Designing a small binder for an Aliarcobacter chemotaxis protein

How does a small protein hold on to a helical surface crowded with negative charge? On this target, a chemotaxis protein from Aliarcobacter, glutamates and aspartates lie among aromatic, aliphatic and small polar side chains. A binder must shed water from these groups and offer something suitable in return.

The target sequence, possibly one domain of the protein: MLAINTNSNYFIENQPSVAKELLVSLKKLFNDFIGEKIANQRFENLKKDFMFLTNEAHRLNAEIEIIRDFIDNYYINDASSDEKILNKYSTMLDKLSSKIENILEVIEDSKINNPMLSTLFTTYDDLYSNIVNTNFAISQKITMAYFDSKSDISVLQEA

The 79-residue starting binder: MKVRLLSLNGKPVAVEVKAIPKPNGIWEFEFEDGTRIEVPKDKNYKPSRLLRNLRRKGVRMTNFQALQFAQFVERLASR

Predicted structure:
Amino acid sequence: MLAINTNSNYFIENQPSVAKELLVSLKKLFNDFIGEKIANQRFENLKKDFMFLTNEAHRLNAEIEIIRDFIDNYYINDASSDEKILNKYSTMLDKLSSKIENILEVIEDSKINNPMLSTLFTTYDDLYSNIVNTNFAISQKITMAYFDSKSDISVLQEA
Amino acid sequence: MKVRLLSLNGKPVAVEVKAIPKPNGIWEFEFEDGTRIEVPKDKNYKPSRLLRNLRRKGVRMTNFQALQFAQFVERLASR
């Protein structure tokens, strides 16, 4: 077995804990915004929480880029076993994108007009797009491998 | 109209979608289960944003089908 398989297991093992930590941190920030009459005196704490969440998004983006490079260079030799490996990545990315969706929804539903919160939304929306695009690349790679073996390709649009 | 999407594993699968043009440059898409989404004619409407809307409404599509649908919607929006 190649070292690549070991690296694949690392990514699978770490994804859910990061998403859970981000969700907990954002719920804390949201509660602080609800107590606005007192929160003015806590401005420095809000900045620290925003910096933490922004840094986590950047860290996650870097990991997603590594996964994307791995997927782009992955050679499908045996569609059955190679598809199982790629689907584990797809499952991980689906779970992460779902947790990011929850964060984005909490920010949107808060209706709070705050420049830090707007910046945080944009940062996590960009992360969401990166995750989804990486998952699209997995789906496309699996589909192309099947097309190469089947020779019958039909992608149709509306009438 | 009908929109046909390719399944993840290469098998063609038709997803029936009714596309209804609305005034003010909006498309409404109604799926077989009655779920409706509205998509503005906006060239910056990202496929990931469309996928998020589909998931929030409970529309079931594979990731590959969602990409194909987003590309179709993008063509409509460019008119």

All structures and changes in binding here come from computation, not measurement. Each trial edits the template, meaning the best design so far, and is compared with it. Every edit is in the binder; residues numbered above 79 belong to the target.

Q: Trial 1 makes L67→W in the binder's second helix. Is predicted binding increased, decreased or unchanged?

A: Increased, by a large margin. The leucine touches only the target's F136, whereas tryptophan also reaches S139, Q140 and T143. The broad ring probably buries more of this helix face, outweighing some packing lost elsewhere. L67→W enters the template.

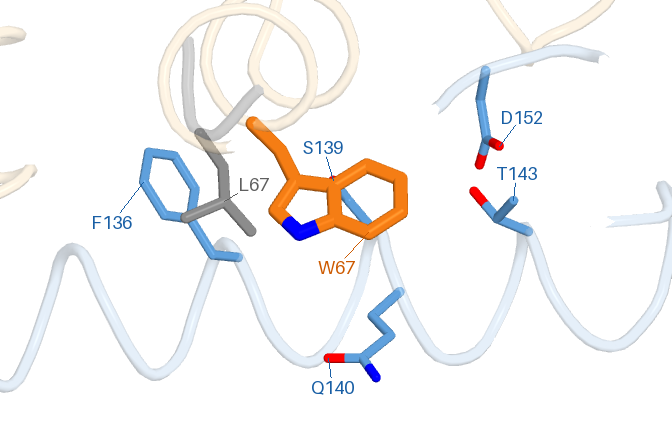
L67→W beside the target's F136, S139, Q140 and T143, with the old side chain gray, the new one orange and target residues blue. These views use one predicted model apiece and draw its polar contacts as dashes; some don't hold up in repeat predictions, and the text doesn't count them.

Q: Trial 2 pairs N9→G in a loop with L51→V in the first helix. Is this likely to improve, impair or maintain binding?

A: It likely impairs binding severely. L51 rests against the target's V132, but the shorter valine only grazes Y128, and the binder's N63 loses its hydrogen bonds to N135. Position 9 makes little contact either way. Lost packing is a plausible cause, though neither edit is tested alone. The template stands.

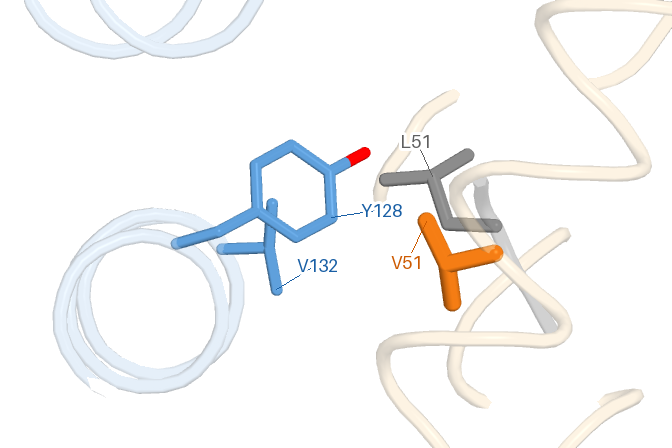
L51→V with the target's Y128 and V132.

Q: Would trial 3, R52→F in the first helix with F64→H in the second, disrupt binding?

A: No, it is predicted to enhance binding. R52 lies against the target's L104 and Y128 and forms a salt bridge with E108. Phenylalanine gives up the bridge but extends the packing to E101, E105 and E108, while the binder's R49 takes over the pairing with E108. Glutamate stems are nonpolar, which may suit a ring. Position 64 only brushes the target before and after. The credit cannot be divided, and both edits join the template.

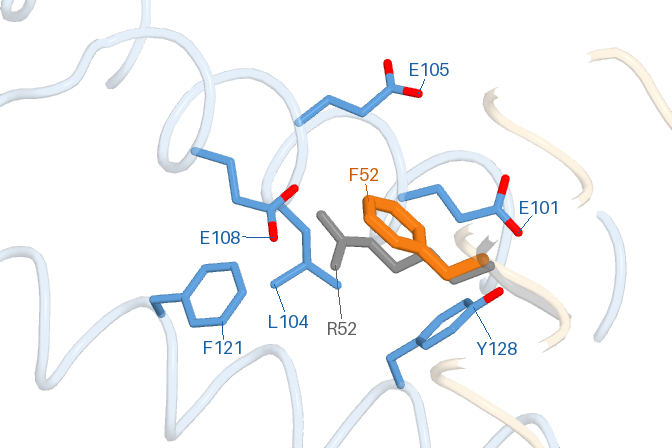
R52→F among the target's E101, L104, E105, E108 and Y128.

Q: If trial 4's edits, I20→T in the second strand and K46→R in a loop, were adopted, would they be worth keeping?

A: Not especially; predicted binding barely changes. K46 pairs with the target's D125, and arginine adds a salt bridge to D126 and packing on S129. Position 20 has no lasting contact in either form. The extra contacts bring no evident gain, so neither edit is kept.

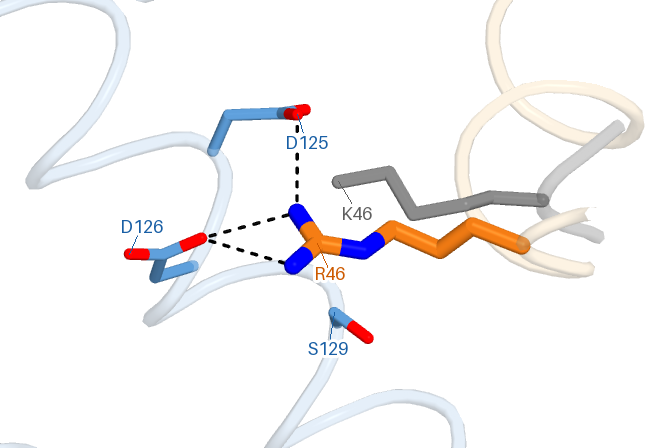
K46→R near the target's D125, D126 and S129.

Q: Trial 5 combines K46→F with R55→K in the first helix. How would you classify the effect on binding?

A: Essentially unchanged in the prediction. Phenylalanine loses the salt bridge to the target's D125, suggesting that this bridge is dispensable here. Lysine at 55 preserves arginine's packing and charge pairing with E101 and adds a hydrogen bond to S98. The template stays as it is.

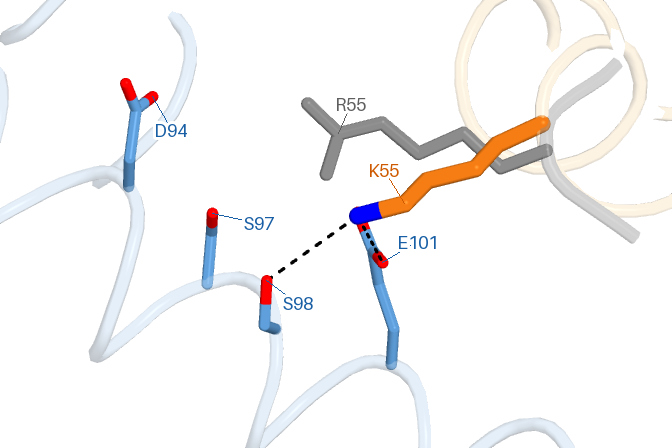
R55→K with the target's D94, S97, S98 and E101.

Q: Trial 6 makes N9→H and W67→T. What is your estimate: improved, impaired or maintained?

A: Likely maintained. Threonine gives up tryptophan's reach to the target's Q140 and T143, but still packs on F136 and S139 and hydrogen-bonds to the latter. H9 gains a hydrogen bond to E83 and contact with Y146, where asparagine had no steady partner. These gains may offset the smaller side chain at 67. Neither edit is carried forward.

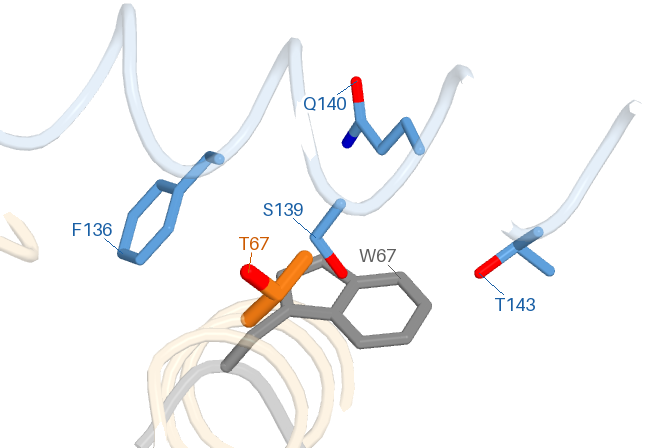
W67→T facing the target's F136, S139, Q140 and T143.

Q: In trial 7, would K46→R on its own disrupt binding?

A: No, modelled binding looks undisturbed. Arginine again reaches beyond the target's D125 to D126 and S129, without a clear benefit. Perhaps the cost of removing water from the charges cancels the added attraction. The template keeps lysine.

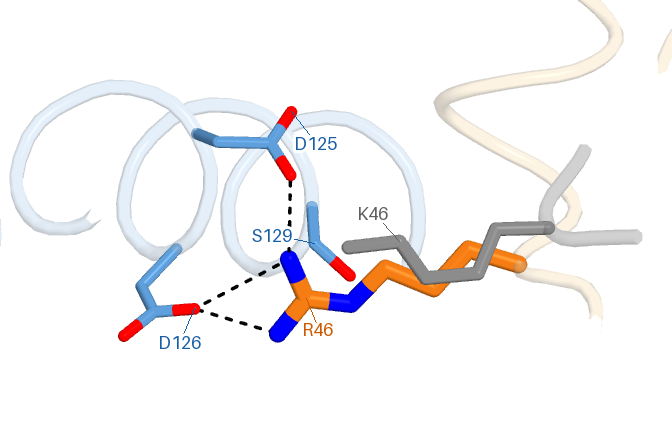
K46→R alongside the target's D125, D126 and S129.

Q: Would trial 8's edit, N9→A, be worth keeping?

A: Not especially; computed binding hardly moves. Neither side chain holds a steady contact with the target, so there seems little to lose or gain. N9 stays.

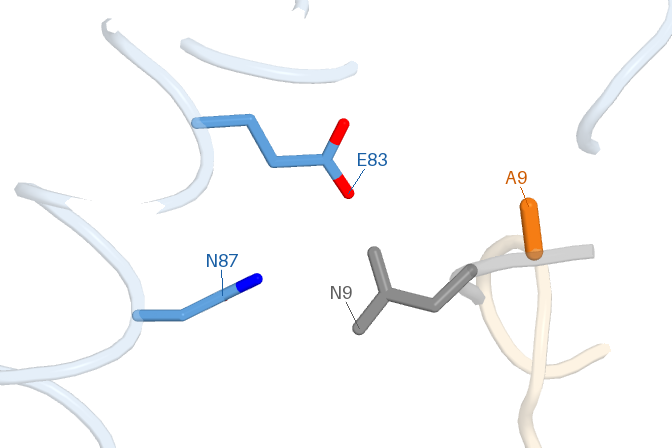
N9→A near the target's E83 and N87.

Q: Trial 9 makes K46→P and R55→D. Does predicted binding rise, fall or hold?

A: It falls sharply, and the binder can no longer be placed reliably. In the template, K46 pairs with the target's D125 and R55 with E101. Aspartate would set a negative charge beside E101, and proline may distort the loop, but both explanations are inferences. The edits are dropped.

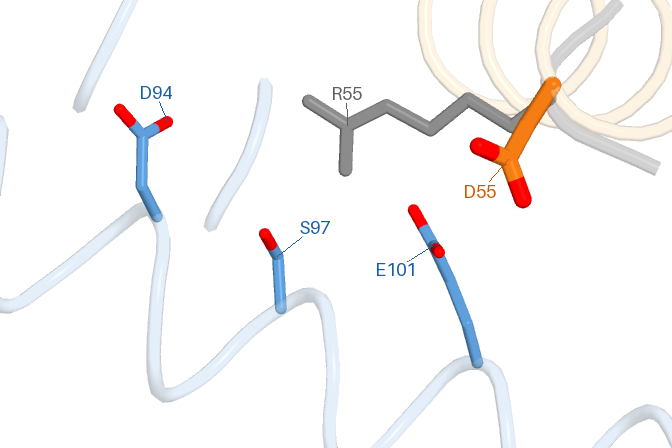
R55→D laid onto the template's pose, with the target's D94, S97 and E101.

Q: Are trial 10's edits in the first helix, L51→W and R56→I, likely to improve, impair or maintain binding?

A: They likely impair it greatly, and no dependable bound arrangement emerges. The template's L51 now packs against the target's F136, while R56 forms salt bridges with E105, E108 and D109. Tryptophan may be too bulky, and isoleucine cannot answer that acidic cluster. Either could be responsible, and neither is kept.

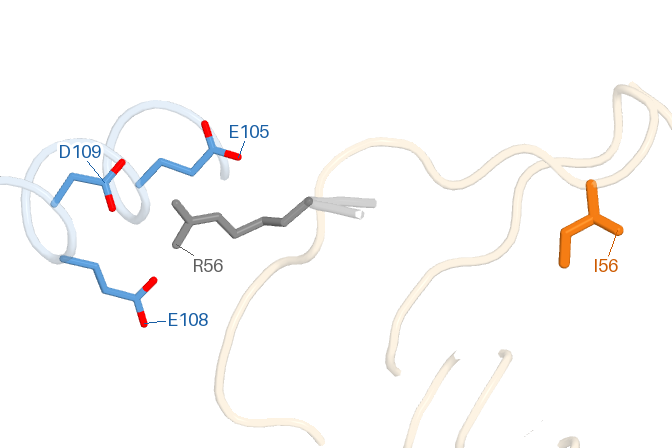
R56→I laid onto the template's pose, with the target's E105, E108 and D109.

Q: Would trial 11's loop edits, P12→A and K46→R, disrupt binding?

A: No, the prediction is for enhanced binding. R46 again adds the target's D126 and S129 to the D125 pairing, and the binder's R55 gains a hydrogen bond to S98. Position 12 has no steady contact in either form. Since K46→R alone made little difference, P12→A or the combination may act through loop shape, but the contacts do not explain the gain. Both enter the template.

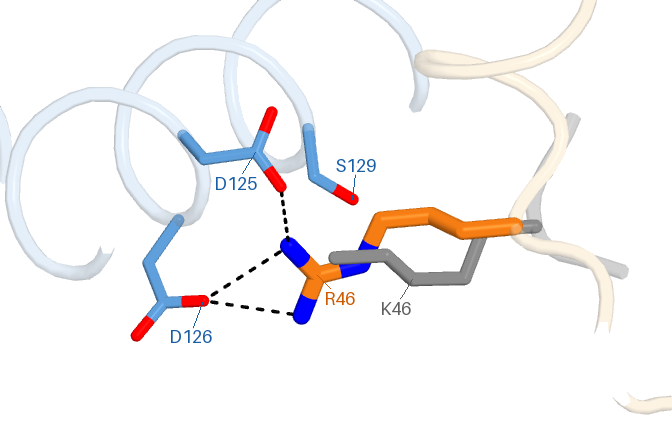
K46→R opposite the target's D125, D126 and S129.

Q: If trial 12's loop edit, K43→E, were adopted, would binding benefit?

A: Not especially; the prediction barely shifts. Neither residue keeps contact with the target, which probably explains why reversing the charge is tolerated. The template retains K43.

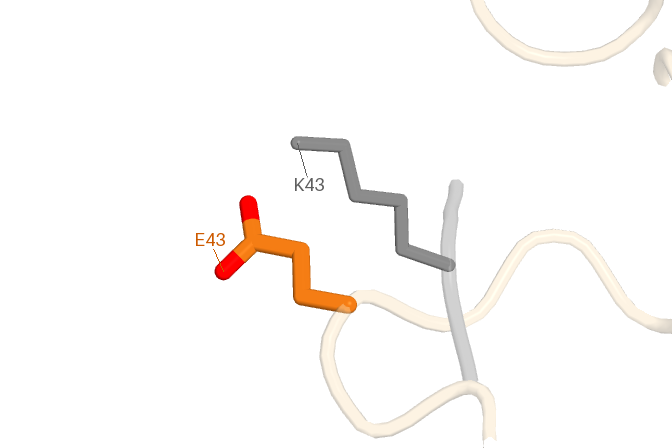
K43→E, with no target residue close enough to be drawn.

Q: Trial 13 pairs R4→Y in the first strand with R46→K. Is predicted binding increased, decreased or unchanged?

A: Decreased. Lysine keeps the salt bridge to the target's D125 but loses D126 and S129. Tyrosine skims V155 and L156, where R4 had no steady contact. Arginine at 46 may matter more alongside A12, but R4→Y could equally be the cause. Both edits are set aside.

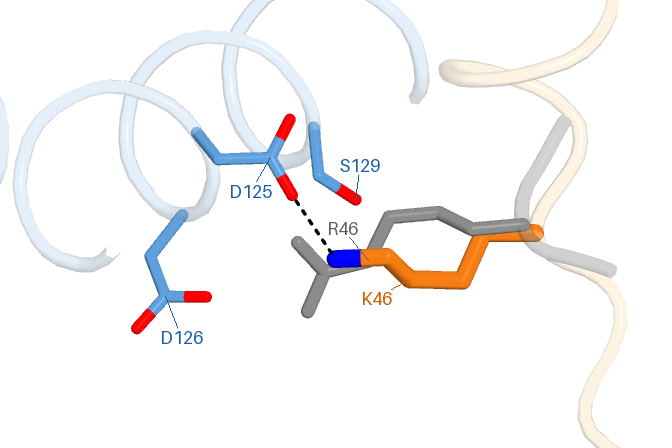
R46→K with the target's D125, D126 and S129.

Q: Trial 14 makes N63→Q in the second helix. Would you expect it to improve, impair or maintain binding?

A: It likely impairs binding. Glutamine keeps asparagine's hydrogen bonds to the target's S139 and to the backbone and side chain of N135. Elsewhere, however, the binder's A66 leaves F136 and R55 loses its bond to S98. The longer side chain may preserve its own bonds by nudging the binder out of position. N63 stays.

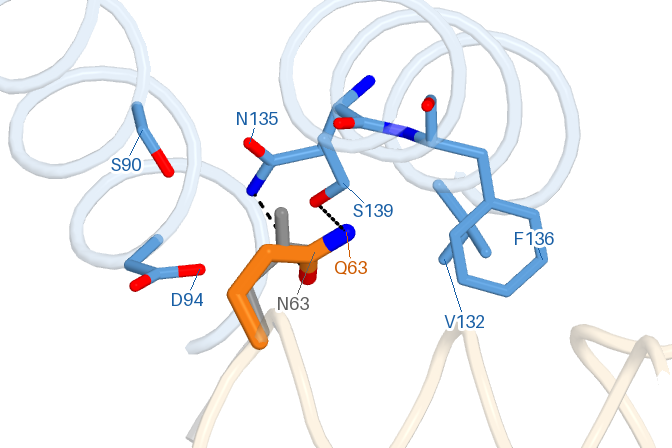
N63→Q near the target's V132, N135, F136 and S139.

Q: Would trial 15, R55→S together with N63→Q, disrupt binding?

A: Yes, predicted binding is badly disrupted. Serine hydrogen-bonds to the target's E101 but loses arginine's salt bridge, packing and bond to S98. Q63 loses the hydrogen bond to the side chain of N135. The drop exceeds that for N63→Q alone, suggesting that R55→S adds a cost. The template is unchanged.

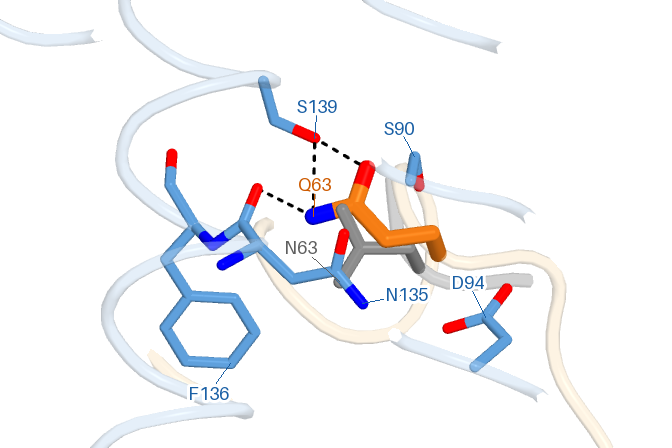
N63→Q with the target's N135, F136 and S139.

Q: Would trial 16's edits in the first helix, S48→L and R55→N, be worth keeping?

A: No, predicted binding declines steeply, leaving no trustworthy model of the complex. S48 nestles against the target's Y128, S129 and V132, where leucine may not fit. Asparagine lacks the length and charge with which R55 engages E101. The effects cannot be separated, and both edits are discarded.

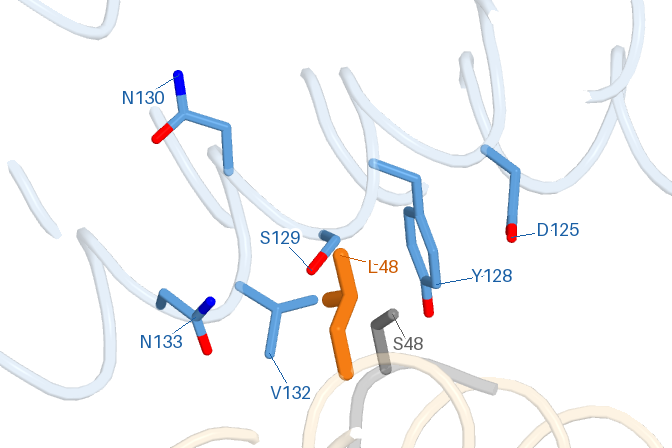
S48→L laid onto the template's pose, with the target's Y128, S129 and V132.

Q: How would you classify the effect on binding of trial 17, R56→K?

A: About unchanged, as computed. Lysine retains the salt bridge to the target's E108 but loses E105 and D109. Meanwhile, the binder's K2 and R4 gain backbone hydrogen bonds to A159 and Q157. The retained charge may suffice, or those distant bonds may compensate. R56 stays.

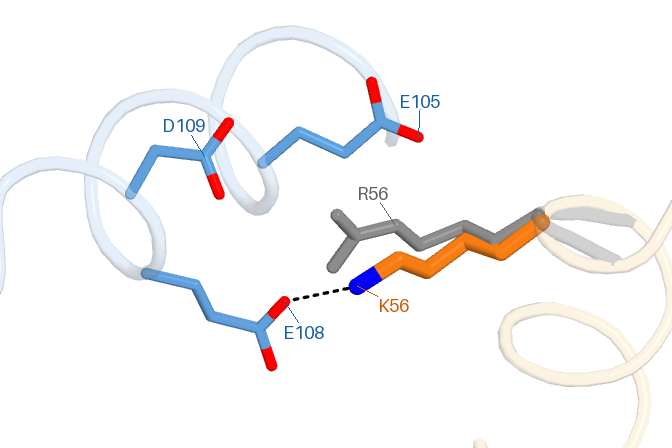
R56→K facing the target's E105, E108 and D109.

Q: Trial 18 makes R55→L alone. Is binding likely to be improved, impaired or maintained?

A: Likely impaired, and greatly, with no reliable placement of the binder. Leucine can reproduce neither arginine's salt bridge to the target's E101 nor its hydrogen bond to S98. This edit isolates position 55, and since lysine was tolerated there, a long, positive side chain appears to be what matters. R55 stays.

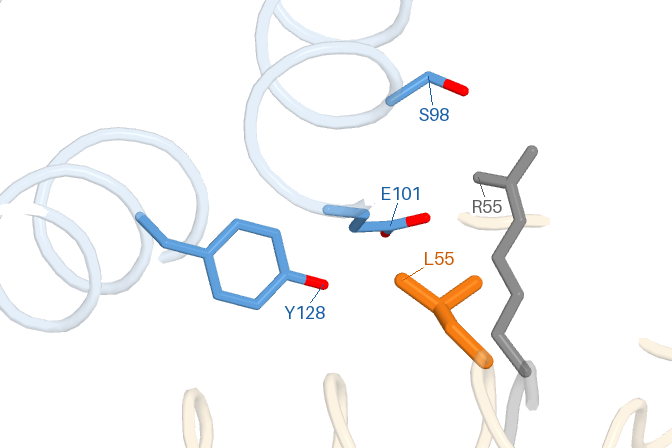
R55→L laid onto the template's pose, with the target's S98, E101 and Y128.

Q: Would trial 19, H64→E and Q68→L in the second helix, disrupt binding?

A: Yes, severely, according to the prediction. H64 only brushes the target's S139 and T143, glutamate only brushes S139, and position 68 has no steady contact in either form. Added negative charge may be unwelcome near an acidic target, but the contacts do not account for so large a loss. Neither edit is kept.

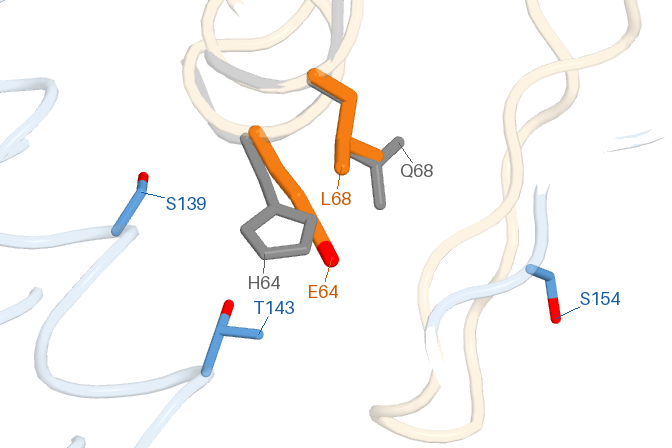
H64→E and Q68→L with the target's S139, T143 and S154.

The best design overall is the template from trial 11, carrying P12→A, K46→R, R52→F, F64→H and L67→W. Its interface is modelled with confidence, and it is predicted to bind far better than the starting binder.

Its sequence: MKVRLLSLNGKAVAVEVKAIPKPNGIWEFEFEDGTRIEVPKDKNYRPSRLLFNLRRKGVRMTNHQAWQFAQFVERLASR

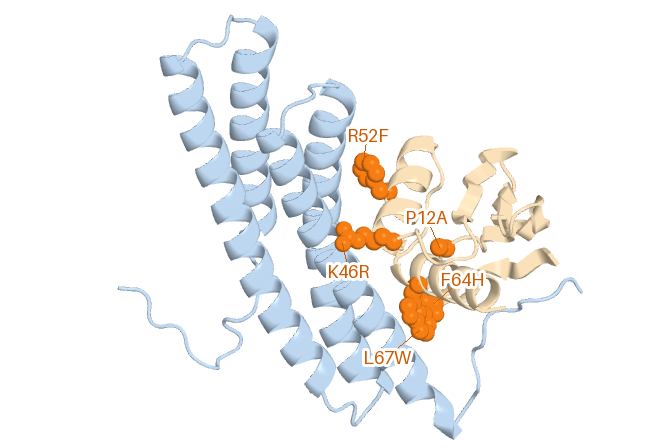
The whole final complex, with the target pale blue, the binder pale orange and side chains that differ from the start as orange spheres.

What does this target want from a binder? The predictions favor positive charge facing its acidic residues, most clearly a long, basic side chain at binder position 55, opposite E101. Arginine or lysine serves at 56, near E108. R49 and R46 also meet acids, including D125, though the benefit at 46 seems to depend on its context.

They also favor close packing: tryptophan rather than leucine at 67, across the target's F136 to T143, although threonine holds up when paired with H9. The best design sets F52 against L104 and Y128, L51 against F136 and the small S48 against Y128, S129 and V132, though none of these is tested alone. At 63, asparagine is preferred to glutamine for hydrogen bonding with N135 and S139.

Above all, the predictions argue against a neutral or acidic residue at 55, and against lengthening 63. With less certainty, because these edits come in pairs, they discourage bulk at 48, resizing 51, removing the charge at 56 and combining E64 with L68.